Nanobody mutations against a YceI-like protein

The target is a lipid/polyisoprenoid-binding YceI-like domain-containing protein from a Flavobacteriaceae bacterium.

Target sequence: MKKTLLFTLLISVNLCSQEFWEIDSNSSFIKYSGNHFLHNWDAQNDEISGLLNIENGTIDNVGVIAKVKDFNSGNSSLDSNAMRVVEALQYPNVIFRSSLIEQNDDRVYLEGVLEFHGIKQNLKVEGKIESLEDQIKINMDFIIKLSDFEIKRPSLLFRKVEDEILVEINLNFDPA

Starting nanobody and first template, numbered sequentially along the chain: EVQLVESGGGLVQAGGSLRLSCVASGINSKLPFMAWYRQPPGNERDWVATIAIKSPNYADSVKGRFTVSRDNAKNTLYLQMNSLEPEDTATYYCWDILRDIWGQGTLVTVSS

Here is the predicted structure of the unmutated complex.
Amino acid sequence: MKKTLLFTLLISVNLCSQEFWEIDSNSSFIKYSGNHFLHNWDAQNDEISGLLNIENGTIDNVGVIAKVKDFNSGNSSLDSNAMRVVEALQYPNVIFRSSLIEQNDDRVYLEGVLEFHGIKQNLKVEGKIESLEDQIKINMDFIIKLSDFEIKRPSLLFRKVEDEILVEINLNFDPA
Amino acid sequence: EVQLVESGGGLVQAGGSLRLSCVASGINSKLPFMAWYRQPPGNERDWVATIAIKSPNYADSVKGRFTVSRDNAKNTLYLQMNSLEPEDTATYYCWDILRDIWGQGTLVTVSS
């Protein structure tokens, strides 16, 4: 009589970990600084939406969205003019989506696409990253040019607003 | 590879309602950061709504009439469209923002 030897094959399944971390808008901001011969200004947006995707302990990609109307300079006429200049009714969002993220210690390098005024531009930026148990912080400074986004620079007293805009990013992410 | 399929479009009278669905399929088909866009005939795609983990955001033209929601158990994004107007006529697309993946679109036609 046959003795059937039942061989149970144990297959080890390696589970990939995927975590999402969401921007905490209460502790995050995007600020830009503009320059003109007669005055300089900045405007801050505290209503940022965004997500980090972490795969196997490594930041895989990030997406960030901010509404143009949520940038506040403290001057309502300036804010209203800025919205008209960038056509915020037609293009209400500034969107960034990463295509490459490299982290080395407390430094992070991002490549991706910035969409602003309906125009997509490649963006390559470097900044600082700090990982805590319940928080990831990303800080970056970079320059954009209004002309790269087909924005008609306004004039005051025969001088245009400077083309270069300094952008300061301070993003805090919590586990989702 | 994740694929997105929209459905629920059709012909509706002004003042009516439709519910669109966007179903994700494939490996890693979670939908954590999504948007709805629409393309009116002969025009560019316009943003409609965005939803992440927290509260959604809406274009001013649809705020109060449209509601976006998500069912994570079904990997499905919804767009509830109420009080439809002829200007809402468009092909509606869902977009996975992080993966840069678009669905094929579903046509909504609102007649007077």
């Amino acid at each position: 009589m046959k003795k059937t030897l039942l061989f149970t094959l144990l297959i080890s399944v390696n589970l990939c970990s995927q975590e999402f971390w969401e921007i905490d808008s209460n502790s995050s901001f995007i600020k830009y600084s503009g320059n003109h011969f007669l005055h300089n200004w900045d405007a801050q947006n505290d209503e940022i939406s965004g997500l980090l995707n972490i795969e196997n302990g490594t930041i895989d990609n990030v997406g960030v969205i901010a509404k143009v109307k949520d940038f506040n300079s403290g001057n309502s006429s300036l804010d209203s003019n800025a919205m008209r200049v960038v056509e915020a009714l037609q293009y209400p969002n500034v969107i960034f989506r990463s295509s490459l993220i490299e982290q080395n210690d407390d430094r992070v390098y991002l490549e991706g696409v910035l969409e602003f005024h309906g125009i997509k531009q490649n963006l390559k930026v470097e900044g600082k990253i700090e990982s805590l148990e319940d928080q990831i912080k990303i800080n970056m400074d970079f320059i954009i040019k209004l002309s790269d986004f087909e924005i008609k620079r306004p004039s005051l007293l025969f001088r245009k607003v400077e083309d270069e805009i300094l952008v300061e990013i301070n993003l805090n992410f919590d586990p989702a | 590879e994740v694929q997105l399929v929209e459905s629920g479009g059709g012909l509706v009278q002004a003042g009516g309602s439709l519910r669109l669905s966007c179903v994700a399929s494939g490996i890693n088909s979670k939908l954590p950061f999504m948007a709805w866009y629409r393309q009116p005939p002969g025009n560019e795609r316009d943003w409609v709504a965005t939803i992440a983990i927290k509260s959604p955001n809406y274009a001013d033209s649809v705020k109060g009439r449209f509601t976006v929601s998500r069912d994570n158990a079904k990997n499905t994004l919804y767009l509830q469209m109420n009080s439809l107007e002829p200007e809402d006529t468009a092909t509606y697309y869902c977009w996975d923002i992080l993966r840069d993946i678009w669905g094929q679109g579903t046509l909504v036609t609102v007649s007077s």

All structures and binding effects described here are computed, not measured.

Q: Binder Ala52 in CDR2 grazes the target's Glu22, and Asp100 in CDR3 forms a salt bridge with the target's Arg97. Should changing Ala52 to Gln and Asp100 to Ser weaken binding?

A: Yes, predicted binding is far worse, so the template stays. Gln52 packs against target Glu22 and Ser49 and hydrogen-bonds to the Gly50 backbone, while Ser100 reaches Arg97 without a charge. Crowding at 52 or the lost salt bridge could be responsible.

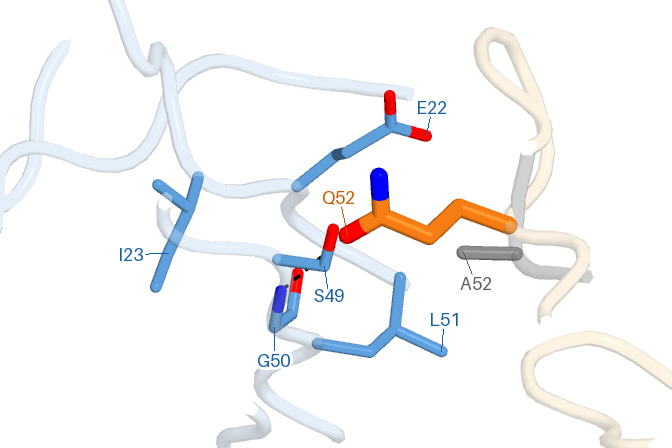
Ala52 to Gln near target Glu22, Ser49 and Gly50, with the old side chain gray, the new one orange and target residues blue. Dashes in these pictures mark polar contacts in a single prediction; the discussion ignores those that don't recur across predictions.

Q: In CDR3, Leu98 rests on target Leu51, Asn61 and Val62, and Asp100 pairs with target Arg97. Is Leu98 to Val with Asp100 to Asn harmful or helpful?

A: Harmful, by prediction, and neither is kept. The shorter valine no longer reaches Val62, and the neutral asparagine touches Arg97 without a salt bridge. Either loss may matter.

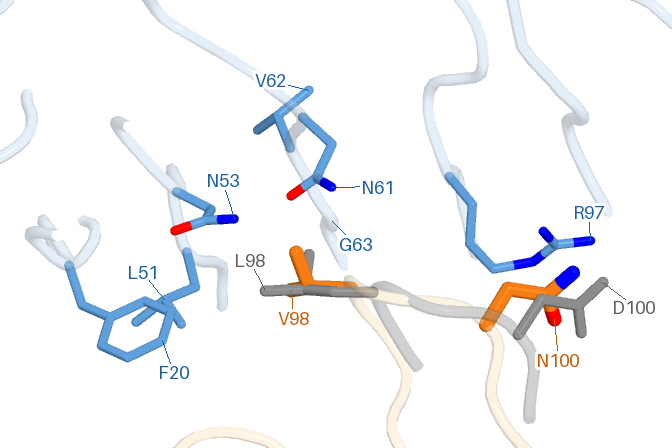
Leu98 to Val and Asp100 to Asn, with target Leu51, Asn61, Val62 and Arg97.

Q: Asn57 in CDR2 hydrogen-bonds to target Lys67. With Asn57 to Asp, would the complex be more or less stable?

A: More stable in the model, and this variant becomes the template. Aspartate has nearly the same shape but forms a salt bridge with Lys67, so the added negative charge probably explains the gain.

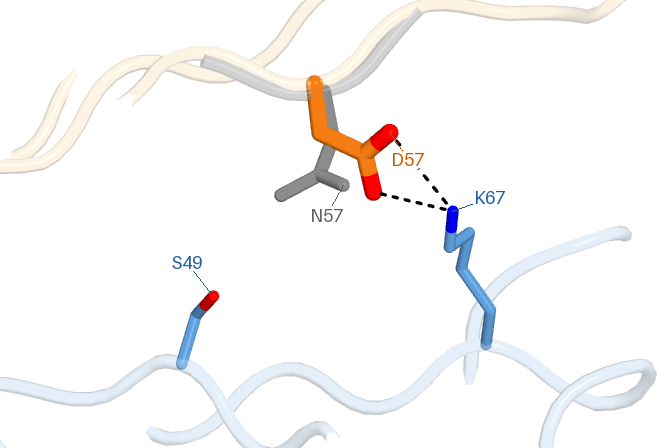
Asn57 to Asp, with target Ser49 and Lys67.

Q: Ala52 skims target Glu22, and nearby Lys54 packs against it. Do Ala52 to Lys and Lys54 to Phe make a tighter or a looser binder?

A: A far looser one is predicted, and both are dropped. Lys52 contacts Glu22 and hydrogen-bonds to target Ser49, while Phe54 still lies against Glu22. The added contacts do not explain the decline, though a long side chain at 52 is again a suspect.

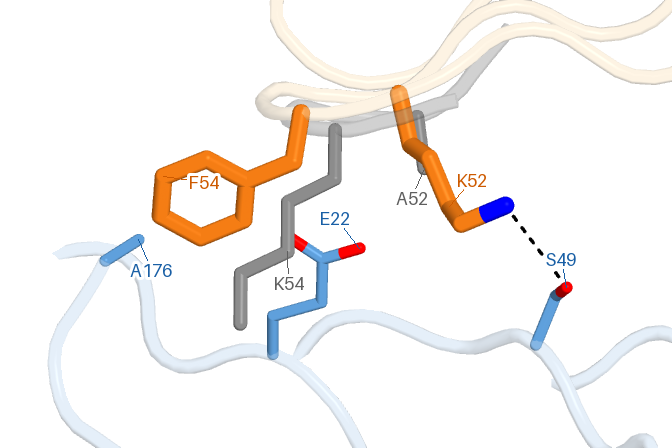
Ala52 to Lys and Lys54 to Phe, with target Glu22, Ser49 and Ala176.

Q: Lys54 lies against target Glu22, while Ile97 in CDR3 only brushes target Ile65 and Arg97. Should Lys54 to Arg with Ile97 to Leu bind worse than the template?

A: No, it should bind better, and both mutations join the template. Arg54 makes a salt bridge and a backbone hydrogen bond with Glu22, and Leu97 settles onto target Gly63 and Ile95. Charge pairing and nonpolar fit are both plausible contributors.

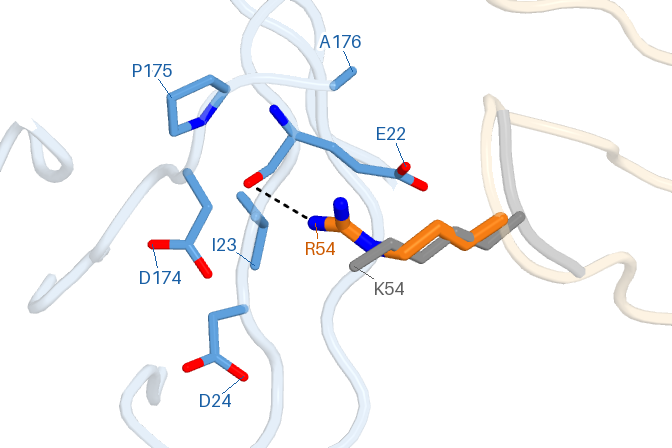
Lys54 to Arg, with target Glu22, Asp174, Pro175 and Ala176.

Q: Ala52 has little contact with target Glu22, whereas Arg54 forms a salt bridge to it. Does Ala52 to Gln with Arg54 to Lys harm or help the complex?

A: The computed harm is large, so the template stands. Gln52 hydrogen-bonds to Glu22 and the target's Gly50 backbone, while Lys54 loses the salt bridge. Since earlier templates accommodate Lys54, suspicion falls mainly on Gln52, although it is not tested alone.

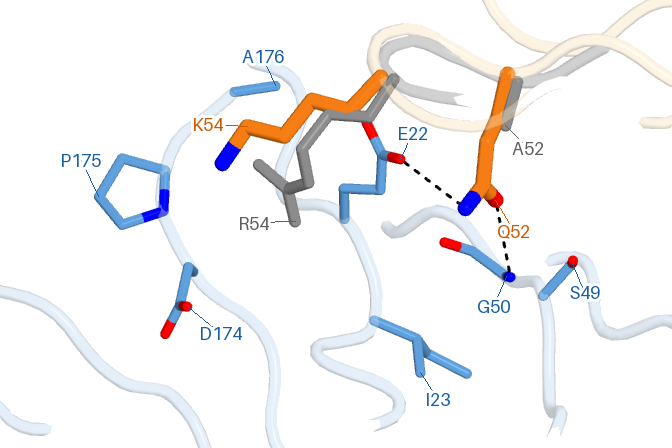
Ala52 to Gln and Arg54 to Lys, with target Glu22, Ser49 and Gly50.

Q: In CDR1, Leu31 has no steady target contact, and Pro32 sits on target Phe20 and Leu51. Would Leu31 to Val and Pro32 to Tyr raise or lower the stability of the complex?

A: Predicted stability falls, and the variant is set aside. Val31 stays clear of the target, and Tyr32 keeps Phe20 but loses Leu51. The compact proline may fit this hydrophobic patch better than an aromatic ring.

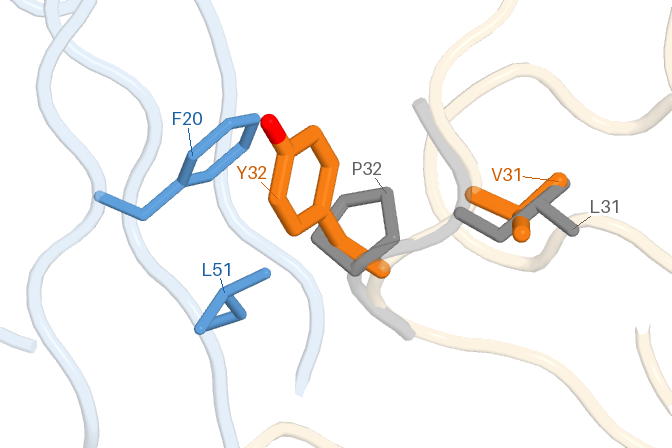
Leu31 to Val and Pro32 to Tyr, with target Phe20 and Leu51.

Q: Neither Leu31 nor Pro56 in CDR2 steadily touches the target. Is a variant with Leu31 to Val and Pro56 to Thr tighter or looser?

A: Tighter, as modelled, and it becomes the template. Neither new side chain makes steady contact, so the effect seems indirect, perhaps through loop shape. Binder Ile53 shifts from target Glu22 to Phe20, and Ser55 gains a backbone hydrogen bond to Glu22. Arg54 exchanges its salt bridge for a hydrogen bond to the target's Pro175 backbone.

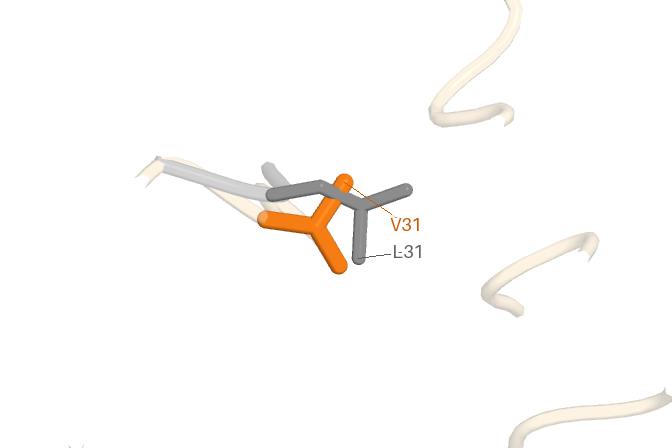
Leu31 to Val, with no target residue near enough to draw.

Q: Pro32 and CDR2's Ile53 both pack on target Phe20 and Leu51. Ile53 also touches target Ala176 and makes a backbone hydrogen bond with Glu22. Should Pro32 to Phe with Ile53 to Asn weaken binding?

A: Yes, weaker binding is expected, and neither is retained. Phe32 finds no steady contact, and Asn53 only grazes Glu22 and Ala176. Binder Val31 moves onto the hydrophobic patch but apparently cannot make up for them.

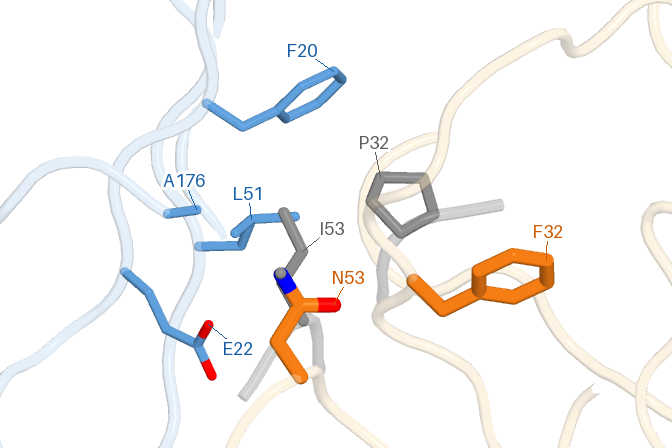
Pro32 to Phe and Ile53 to Asn, with target Phe20, Glu22, Leu51 and Ala176.

Q: Arg54 hydrogen-bonds with target Glu22 and the Pro175 backbone. Is Arg54 to Tyr harmful or helpful?

A: Neither: the prediction is roughly neutral, and Arg54 stays. Tyr54 preserves the backbone hydrogen bond with Glu22 and packs against it and target Ala176. In this template, a positive charge at 54 appears dispensable.

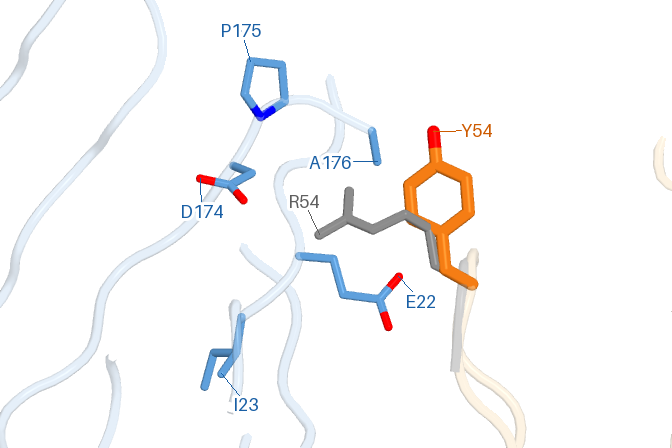
Arg54 to Tyr, with target Glu22, Pro175 and Ala176.

Q: Ile53 covers target Phe20, Leu51 and Ala176, and Leu97 covers target Gly63, Ile65 and Ile95. Would Ile53 to Arg and Leu97 to Trp leave the complex more or less stable?

A: Much less stable, the model predicts, so the template is unchanged. Arg53 forms a salt bridge with target Glu22 but abandons Phe20 and Leu51. Trp97 trades Ile95 for Val64, and binder Phe33 loses Gly63. Disrupted hydrophobic packing at either site could outweigh the new charge pair.

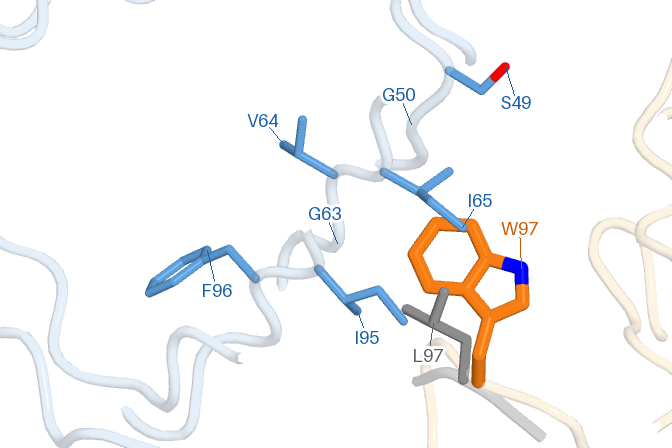
Leu97 to Trp, with target Gly63, Val64, Ile65 and Ile95.

Q: Leu98 now touches target Val62. Does Leu98 to Tyr tighten or loosen binding?

A: It loosens predicted binding, so leucine remains. Tyr98 packs on target Leu51, Asn61 and Val62 and hydrogen-bonds to the Leu51 backbone, but binder Phe33 loses target Ser49. The ring may disturb neighbouring packing, though the contacts alone do not settle this.

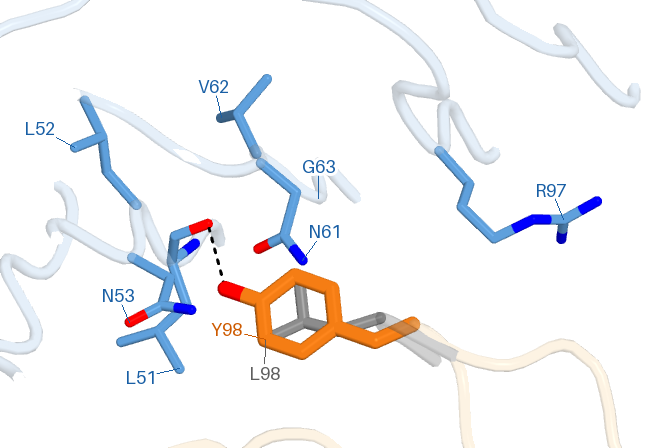
Leu98 to Tyr, with target Leu51, Asn61 and Val62.

Q: Phe33 in CDR1 lies across target Ser49, Gly50, Leu51, Gly63 and Ile65, and Ala52 just reaches target Glu22. Should Phe33 to Gln with Ala52 to Tyr bind worse?

A: Yes, far worse by prediction, and both are rejected. The model cannot place this variant reliably, so its contacts are unknown. Losing the ring at 33 and adding bulk at 52 are both possible causes.

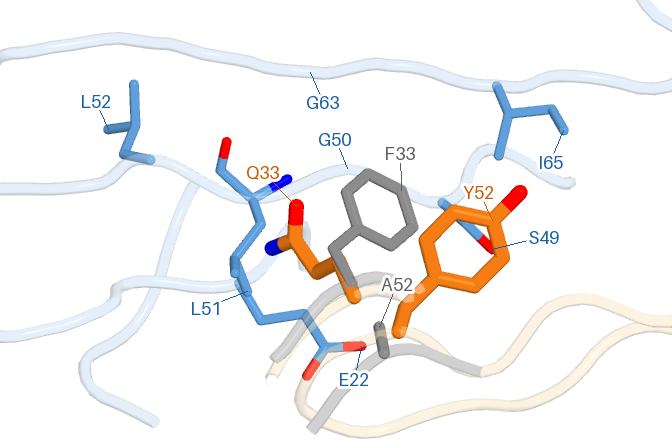
Phe33 to Gln and Ala52 to Tyr, laid onto the template's pose, with target Glu22, Gly50, Leu51 and Ile65.

Q: Arg54 hydrogen-bonds to target Glu22 and Pro175, and Asp100 pairs with target Arg97. Does Arg54 to His with Asp100 to Glu hurt or help?

A: The computed effect is about neutral, and the template stays. His54 still hydrogen-bonds to Glu22, though binder Ser55 stops doing so. Glu100 forms salt bridges with target Arg97 and Lys120, suggesting that either acidic side chain can serve here.

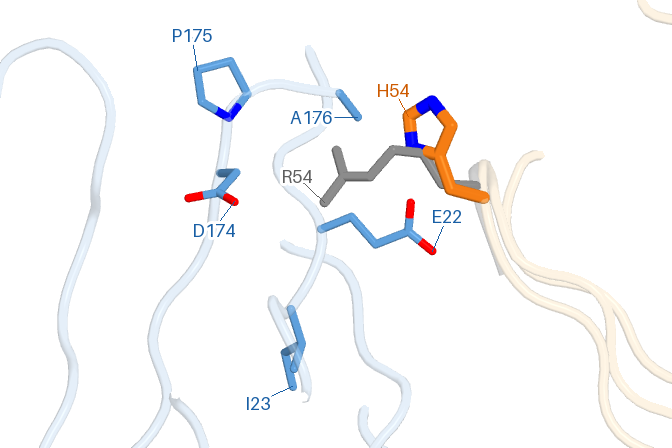
Arg54 to His, with target Glu22, Pro175 and Ala176.

Q: Phe33 spans the target strands around Gly50 and Gly63, and Leu98 meets target Val62. Would Phe33 to Tyr and Leu98 to Tyr stabilize or destabilize the complex?

A: Strong destabilization is predicted, with no trustworthy binding arrangement, and neither is adopted. Tyr98 alone costs less, which suggests that the added hydroxyl at 33 fits poorly against this largely nonpolar surface, at least alongside Tyr98.

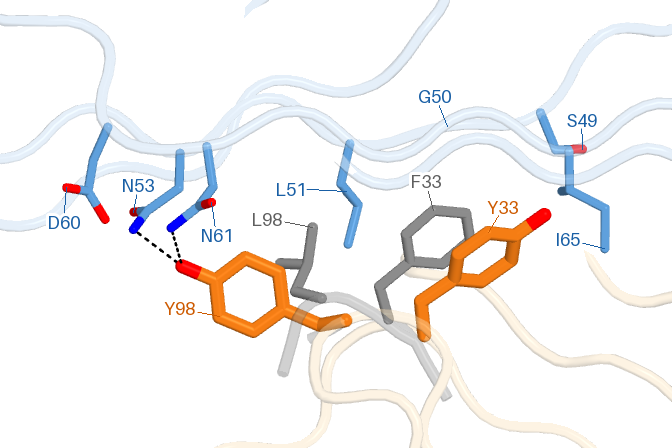
Phe33 to Tyr and Leu98 to Tyr, with target Gly50, Leu51, Asn61 and Ile65.

Q: Phe33 contacts target Ser49, Gly50, Leu51, Gly63 and Ile65. Is the Phe33 to Asn variant tighter or looser than the template?

A: Far looser in the prediction, so phenylalanine stays. Asn33 touches only Leu51, and binder Ile53 slips off target Phe20 and Leu51. The glycines probably leave a flat surface that suits a nonpolar ring and that a small amide cannot cover.

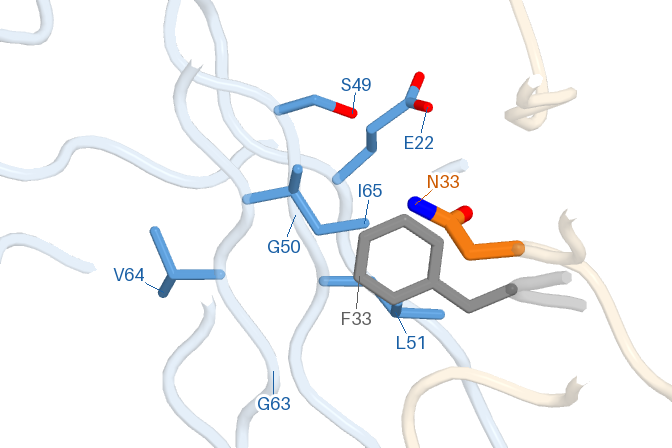
Phe33 to Asn, with target Ser49, Gly50, Leu51, Gly63 and Ile65.

The best design carries Leu31 to Val, Lys54 to Arg, Pro56 to Thr, Asn57 to Asp and Ile97 to Leu. It is predicted to bind far better than the starting nanobody, with a confidently modelled interface.

Final sequence: EVQLVESGGGLVQAGGSLRLSCVASGINSKVPFMAWYRQPPGNERDWVATIAIRSTDYADSVKGRFTVSRDNAKNTLYLQMNSLEPEDTATYYCWDLLRDIWGQGTLVTVSS

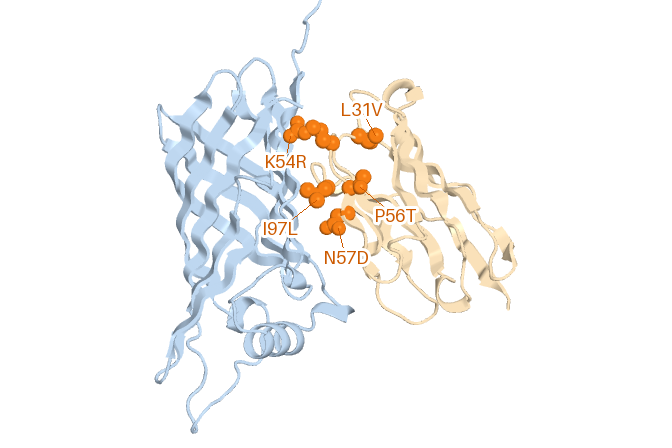
The final complex, with the target pale blue, the binder pale orange and the changed side chains as orange spheres.

The predictions favor a closely fitted hydrophobic centre. Binder Phe33 covers the target's Gly50, Leu51, Gly63 and Ile65, while Pro32 and Ile53 meet its Phe20 and Leu51. Medium-sized leucines at binder positions 97 and 98 cover the target's Ile65, Ile95 and Val62.

Around that centre, they favor acidic binder residues facing the target's positive charges: Asp57 for Lys67, and Asp or Glu at 100 for Arg97. Binder position 54 accepts Arg, Tyr or His, each keeping a backbone hydrogen bond with target Glu22.

They argue against polar replacements for Phe33 and against Tyr at 98. On evidence from paired mutations only, they also disfavor enlarging Ala52, aromatic rings at 32 or 97, polar residues at 53, Val at 98 and removing the charge at 100. Extra contacts alone are a poor guide to predicted binding at this site.